# Side-chain replacements in a minibinder against a Vibrio phage tail assembly chaperone

The binder covered a mostly helical surface on a putative phage tail assembly chaperone from Vibrio, where methionine and leucine side chains lay among polar and acidic ones, with a loop at one edge. The design was a 79-residue minibinder that faced this surface with its helices 1 and 4.

Target sequence, possibly one domain of the protein: MKNEVAMKSEQAMAFIKTLQGEKSATVPLIVNGQVVHAGMGFKVSLTDYNNYINAMQGNKATLTAVTKDFLTRTVVSDDKALLVEVLKVPGLMDYIVGELLPQVAPDVKATLD

Starting binder: SRYSRQALQNFRNFAPGVLRNLAEAGVSSDDRAWVESQLDRFIRDGDEDAAERVFRFFEDNGLGLLAQLLKFNVRKLAQ

Predicted structure:
């Protein structure tokens, strides 16, 4: 079933702007059976996400450095001190990235299927 | 192909970054060529076992961040 009713111009602008906002995510942190944090909070704008994806593809900084920058820029302020210490533990950066990206990646389809 | 052309193009944009990061991590040129060939088989032929072999290679060689990013990019193709 095709929906053929298009939004008016002002409605379309407002709708598109709602897709540009921040996405919130939480990452539970359980280490060796201990609940270190029930849900470490992140707020990720489309700009934050695109900057991270682009930095991985063609810059001089290491993947580790660009990932630390992305995580520290997007973590909620209450959780930042813990994040800094968490990132010093081998493997936890990888885990956090693996849990975070699916929650904040753009999910817009350009086609109508 | 069961993946859209745009999704496949986004994945292809990811692959050069993988190879560059492998080189910077000291992965041999033979292993990098192997990874490239496996990713090409996944993209061209839909060989999902090739993507899994690359994921295991990353895990086995201490490249966990690349493994998570590969998993994420493969998942995006399934959307």
């Amino acid at each position: 079933m095709k929906n053929e009713v298009a939004m008016k111009s002002e409605q379309a602008m407002a709708f598109i702007k709602t897709l540009q906002g921040e996405k919130s995510a939480t990452v539970p942190l359980i280490v060796n059976g201990q609940v270190v944090h029930a849900g470490m909070g992140f707020k990720v704008s489309l700009t934050d996400y695109n900057n991270y994806i682009n930095a991985m593809q063609g810059n001089k900084a290491t993947l580790t450095a660009v990932t630390k920058d992305f995580l520290t820029r997007t973590v909620v302020s209450d959780d930042k001190a813990l994040l800094v210490e968490v990132l010093k533990v081998p493997g936890l950066m990888d885990y956090i990235v693996g849990e975070l990206l699916p929650q904040v990646a753009p999910d817009v389809k350009a086609t109508l299927d | 192909s069961r993946y859209s052309r745009q999704a496949l193009q986004n994945f292809r944009n990811f692959a050069p970054g993988v190879l560059r990061n492998l080189a910077e991590a000291g992965v041999s040129s033979d292993d990098r060529a192997w990874v490239e060939s496996q990713l090409d088989r996944f993209i061209r032929d839909g060989d999902e076992d090739a993507a899994e072999r690359v994921f295991r290679f990353f895990e086995d060689n201490g490249l966990g961040l690349l493994a998570q990013l590969l998993k994420f990019n493969v998942r995006k193709l399934a959307q």

All structures and binding outcomes described here were computed, and none was measured in an experiment. Each variant was made from the parent sequence, meaning the best design up to that point, and was compared with it. Replacements always refer to the binder.

## Helix 1 and the central stretch of helix 4

The first variant combined G to S at position 17 with Q to L at position 68, and was a far poorer predicted binder. In the parent, G17 had only grazed the target's M56, while Q68 had rested against the target's D94 and G98. Leucine would put a nonpolar group beside an aspartate, but the variant had no reliable modelled placement, and neither replacement could be singled out.

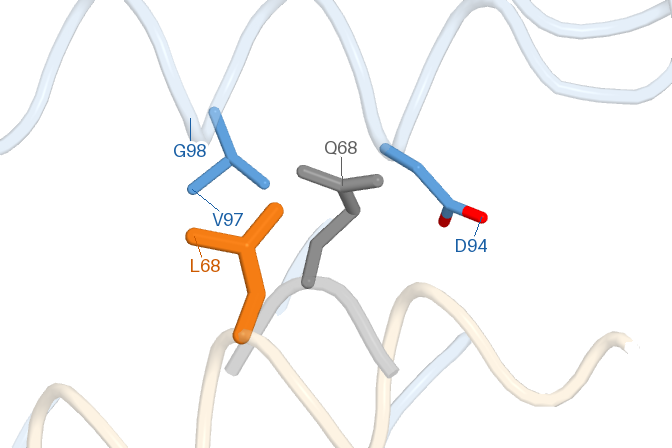
Q to L at position 68 near the target's D94, V97 and G98, with the old side chain in gray, the new one in orange and target residues in blue. Throughout, dashed lines are the polar contacts of just the one model drawn; a bond that most other predictions lack is treated as absent in the text.

N to D at position 13, together with L to S at position 69, also gave a far poorer predicted binder, with no dependable pose. The binder's N13 had lightly touched the target's Q57, and L69 had packed against the target's M56 and L63. A small, polar serine would plausibly leave that hydrophobic patch uncovered, although the added negative charge may also have mattered.

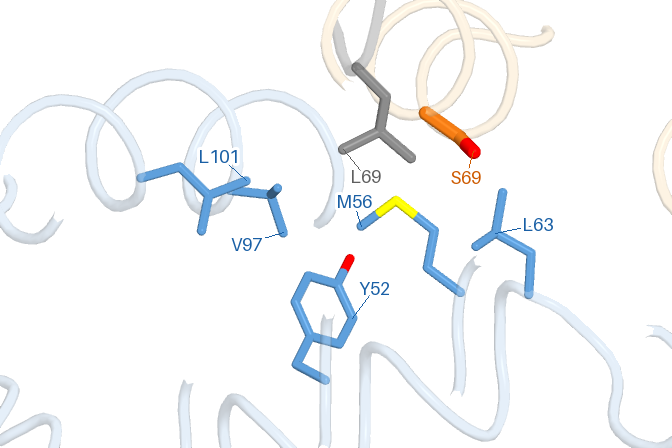
L to S at position 69, with the target's Y52, M56, L63, V97 and L101.

Pairing R to T at position 20 with Q to L at position 68 made a much poorer predicted binder. The binder's R20 had lain against the target's Q57 and hydrogen-bonded to its backbone, a reach that threonine probably could not match. No convincing complex emerged, and the leucine shared with the first variant remained an equally possible cause.

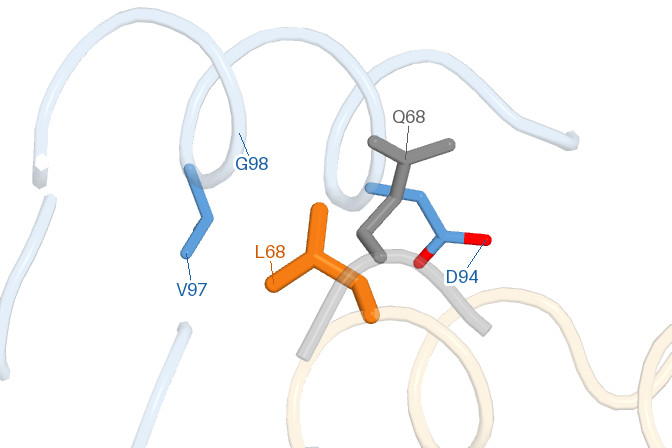
Q to L at position 68, beside the target's D94, V97 and G98.

With G to N at position 64 and Q to N at position 68, the design was a far poorer predicted binder and could not be placed with confidence. Both original residues had sat by the target's D94, with G64 only brushing it. Adding a side chain at one position may have crowded the approach, while shortening the other may have cost packing.

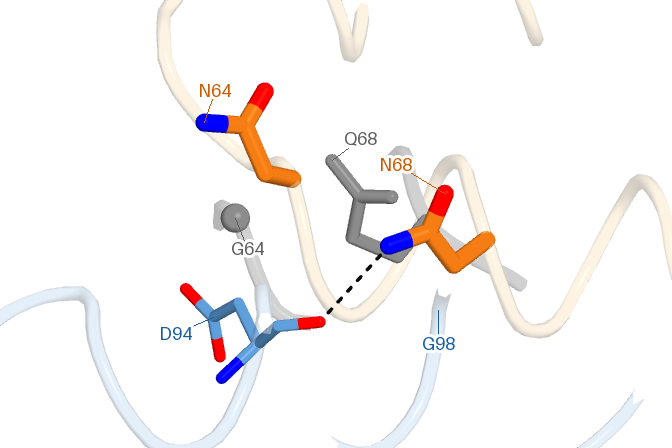
G to N at position 64 and Q to N at position 68, with the target's D94 and G98.

G to A at position 17, on its own, produced a better predicted binder and became the parent sequence. Glycine had grazed the target's M56, and alanine lightly touched both M56 and Q57. Elsewhere, the binder's N10 backbone hydrogen-bonded to the target's Q57, N13 packed against that same residue, and N21 hydrogen-bonded to the backbone of the target's L63. Alanine favors helices more than glycine does, so it may have steadied helix 1 as well as filling a little space.

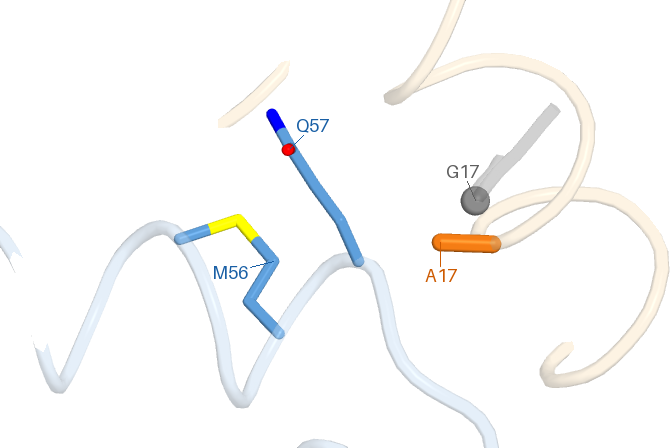
G to A at position 17, facing the target's M56 and Q57.

The next variant carried R to Y at position 5, Q to H at position 6 and F to N at position 14, and was a far poorer predicted binder. Of the original residues, only F14 had made steady contact, against the target's M56. Trading its ring for a polar amide was a likely cost, but the replacements were not separated and no trustworthy pose was found.

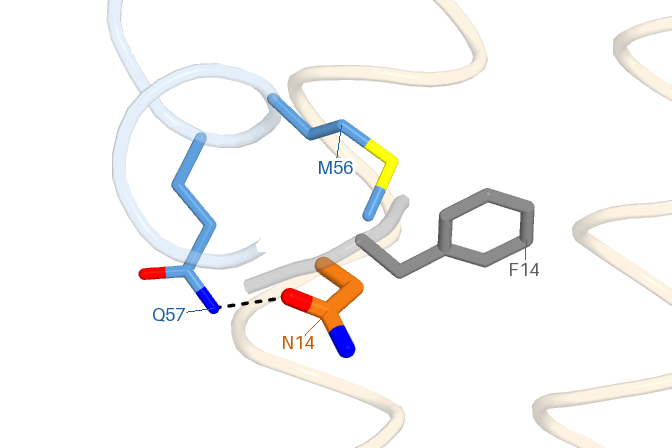
F to N at position 14, near the target's M56 and Q57.

Combining F to I at position 14, Q to L at position 68 and F to T at position 72 likewise yielded a much poorer predicted binder. The binder's F14 had met the target's M56, Q68 had met D94 and G98, and F72 had spanned Y49, L101 and A105. Smaller, branched side chains probably could not cover what the rings had covered, though the uncertain pose left this unconfirmed.

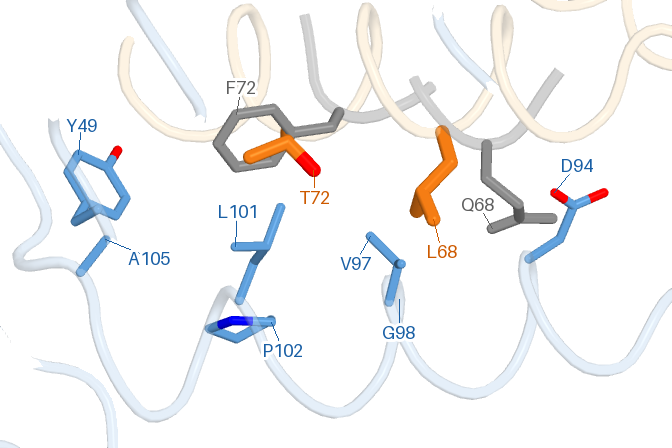
Q to L at position 68 and F to T at position 72, with target residues including Y49, D94, G98, L101 and A105.

A to V at position 17 with R to S at position 75 made a far better predicted binder, and both were carried forward. Valine packed against the target's M56 and Q57, which alanine had only brushed, while serine gave up arginine's faint contact with the target's P102. The binder's R20 gained a hydrogen bond to the target's M56 backbone, but the contacts that N10, N13 and N21 had gained with alanine were lost. Fuller nonpolar packing at position 17 seemed the likelier source of the improvement, although the serine was never tested separately.

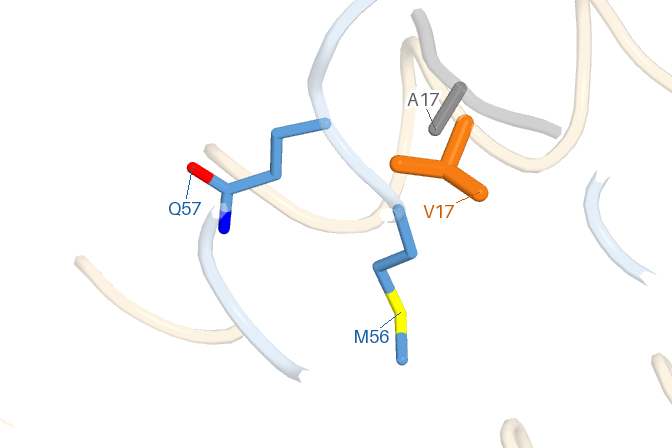
A to V at position 17, against the target's M56 and Q57.

## Helix 4 and the ends of the binder

N to R at position 13, Q to S at position 68 and F to A at position 72 together gave a far poorer predicted binder. R13 only skimmed the target's I53 and Q57. S68 hydrogen-bonded to the target's D94 backbone but no longer reached G98, and A72 kept the target's L101 and P102 but lost A105.

Neighboring contacts shifted too: the binder's L65 moved from the target's V97 to M93, L69 moved from M56 to V97, and L66 left L63, while K76 gained a hydrogen bond to the A105 backbone. The smaller side chains may have let helix 4 settle into a less favorable position.

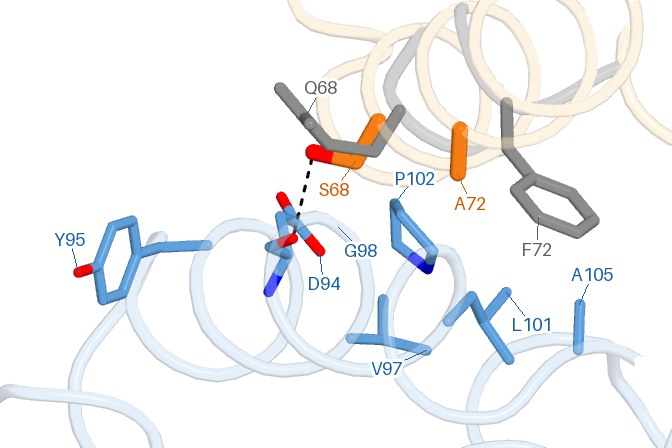
F to A at position 72 and Q to S at position 68, with target residues including D94, G98, L101, P102 and A105.

S to P at position 4 alone resulted in a far poorer predicted binder. Neither residue, in a loop near the binder's N terminus, held steady contact with the target, so the contacts did not explain the loss. Proline might have disturbed the local backbone.

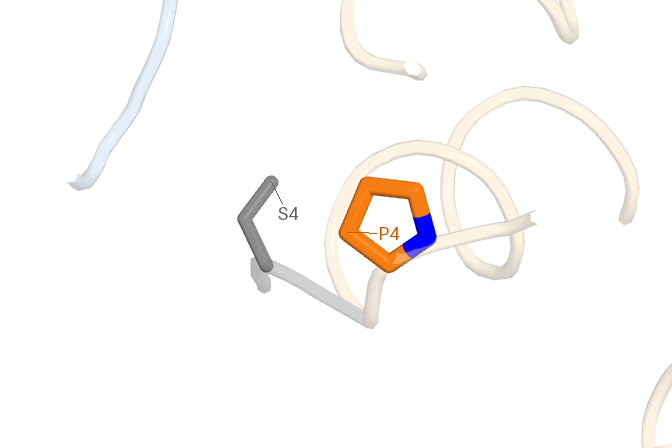
S to P at position 4, with the old binder laid onto the new pose and no target residue close enough to draw.

Q to N at position 68, this time alone, was a poorer predicted binder. Asparagine kept contact with the target's G98 and formed a hydrogen bond to the D94 backbone, but lost glutamine's packing against D94. The new bond apparently did not make up for the shorter side chain.

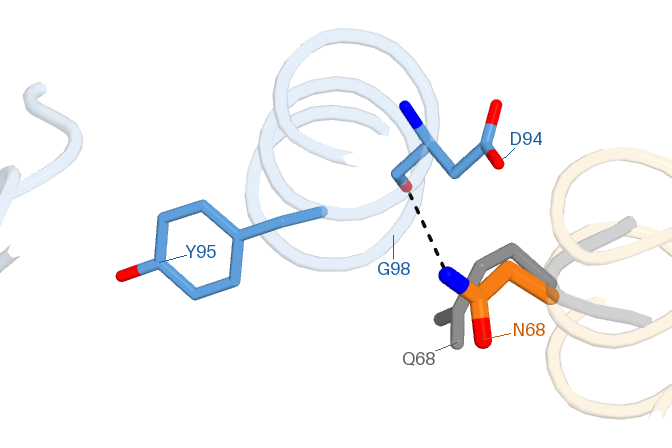
Q to N at position 68, beside the target's D94, Y95 and G98.

A variant with Q to R at position 68, N to F at position 73 and K to M at position 76 was a better predicted binder and became the parent sequence. R68 extended across the target's D94, Y95 and G98, bringing positive charge near the aspartate. F73 packed on the target's I53 and M56, where asparagine had made no steady contact. M76 exchanged lysine's hydrogen bond to the target's P106 backbone for packing on A105 and V108.

The binder's N13 also regained the target's Q57, while L65 lost packing on D94 and V97, and L66 lost L63. Wider hydrophobic coverage plausibly outweighed these losses, but no single replacement could take the credit.

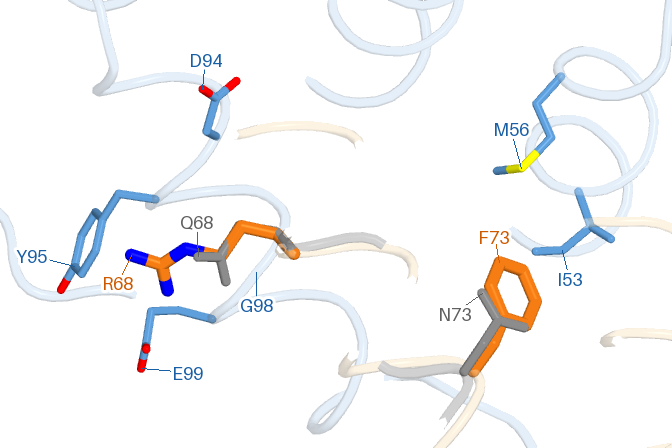
Q to R at position 68 and N to F at position 73, with the target's I53, M56, D94, Y95, G98 and E99.

A to M at position 78 left an about equally good predicted binder, and was not kept. Neither side chain engaged the target steadily, so the extra nonpolar surface apparently had nothing to meet.

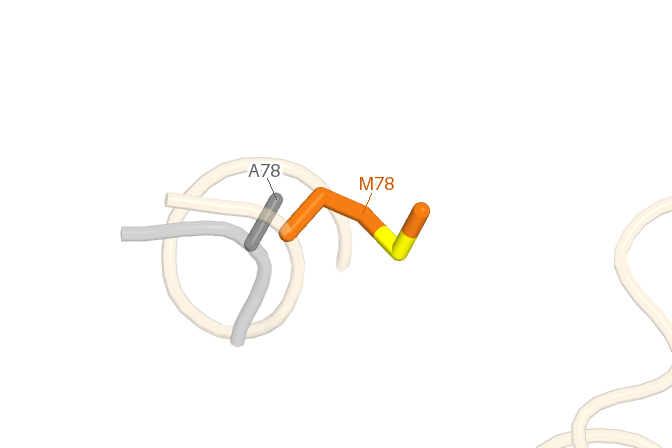
A to M at position 78, with no target residue near enough to draw.

## Helix 4 around the target's L63 and D94

L to A at position 65 plus R to E at position 68 gave a far poorer predicted binder, without a reliable pose. The binder's L65 had packed on the target's L63 and T67 while its backbone hydrogen-bonded to D94. Alanine would remove much of that packing, and glutamate, replacing the arginine that lay across the target's D94, Y95 and G98, could be repelled by the aspartate.

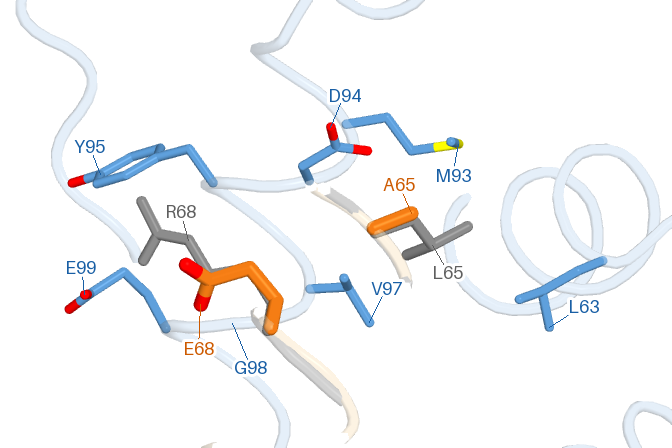
L to A at position 65 and R to E at position 68, laid onto the earlier design's pose, with target residues including L63, D94, Y95 and E99.

R to K at position 68, F to T at position 73 and M to Q at position 76 made a poorer predicted binder. K68 retained the target's D94 and G98 but not Y95, T73 lost I53 and M56, and Q76 lost V108 and only grazed A105. The binder's L65 recovered contact with the target's V97. Keeping the positive charge was not enough, which suggested that the combined packing of the original side chains mattered.

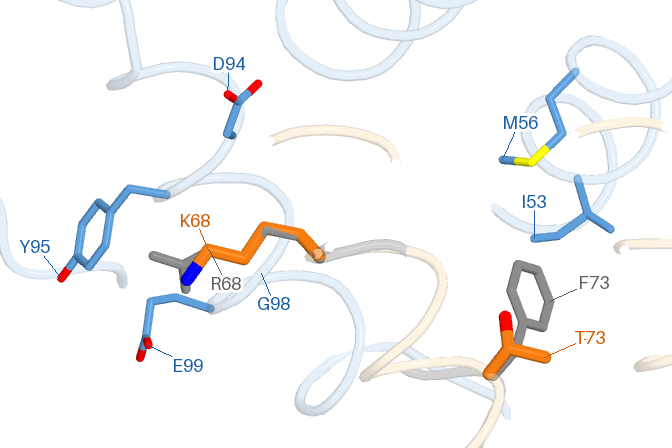
R to K at position 68 and F to T at position 73, with target residues including I53, M56, D94, Y95 and G98.

With L to P at position 65 and L to K at position 69, the variant was a far poorer predicted binder and had no credible placement. Both leucines had covered the target's L63, with L65 also on T67 and L69 on M56. Proline lacks the backbone NH that probably bonded to the target's D94, and lysine would bring charge into a hydrophobic patch.

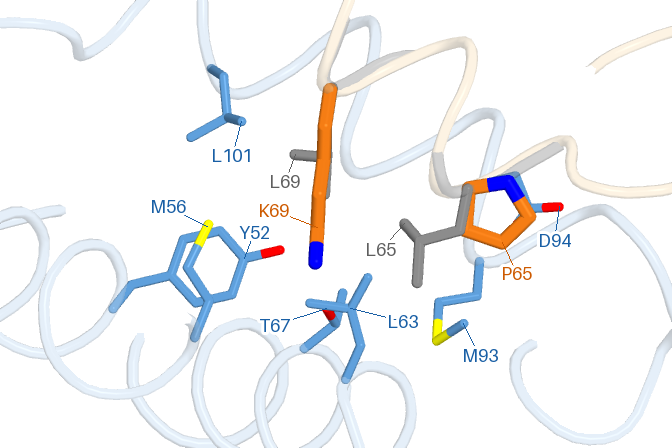
L to P at position 65 and L to K at position 69, laid onto the earlier design's pose, with target residues including M56, L63, T67 and D94.

L to W at position 65 with R to M at position 68 was also a far poorer predicted binder. Tryptophan may have been too bulky for leucine's place against the target's L63 and T67, and methionine removed the positive charge beside D94. With the pose uncertain, neither explanation could be checked.

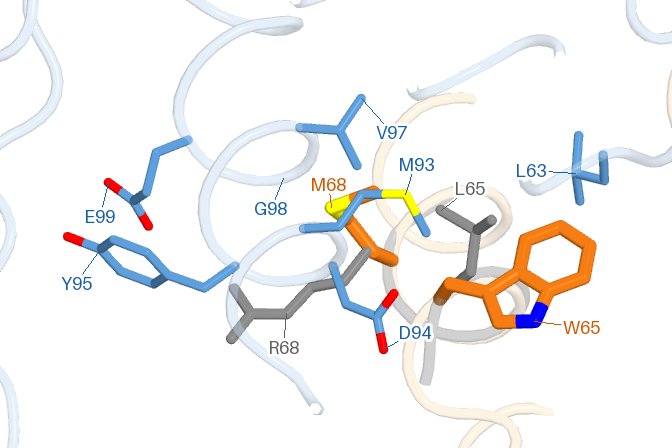
L to W at position 65 and R to M at position 68, laid onto the earlier design's pose, with target residues including L63, M93, D94 and Y95.

## The whole interface

The best design differed from the start by V17, R68, F73, S75 and M76. It was a far better predicted binder, with a confidently modelled interface.

Final binder: SRYSRQALQNFRNFAPVVLRNLAEAGVSSDDRAWVESQLDRFIRDGDEDAAERVFRFFEDNGLGLLARLLKFFVSMLAQ

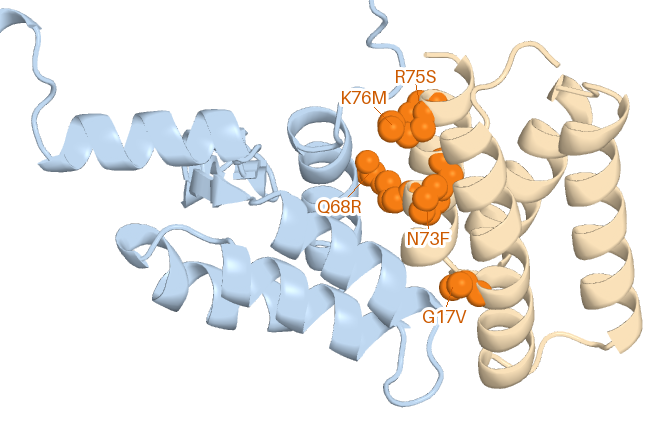
The final complex, with the target in pale blue, the binder in pale orange and side chains that differ from the start as orange spheres.

The predictions favored nonpolar coverage of the target's M56 and L63. On helix 1, this meant a compact hydrophobic residue at position 17, valine in the best design, against the target's M56 and Q57. Around it, the binder's R20 hydrogen-bonded to the target's M56 and G58 backbone, N13 met Q57 and N21 met L63.

On helix 4, the favored set was leucine at positions 65 and 69 over the target's L63, phenylalanine at 72 across Y49, L101, P102 and A105, phenylalanine at 73 on I53 and M56, and methionine at 76 on A105 and V108. Position 68 appeared to suit a long polar side chain near the target's D94, with arginine also reaching Y95. Backbone hydrogen bonds from the binder's L65 to the target's D94, and from Q79 to K109, completed the site.

The predictions disfavored asparagine at position 68 and proline at position 4, each tested alone. Evidence from combined replacements, and therefore less certain, argued against changing the leucines at 65 and 69, removing the rings at 14, 72 and 73, shortening R20, or placing an acidic or nonpolar residue at 68.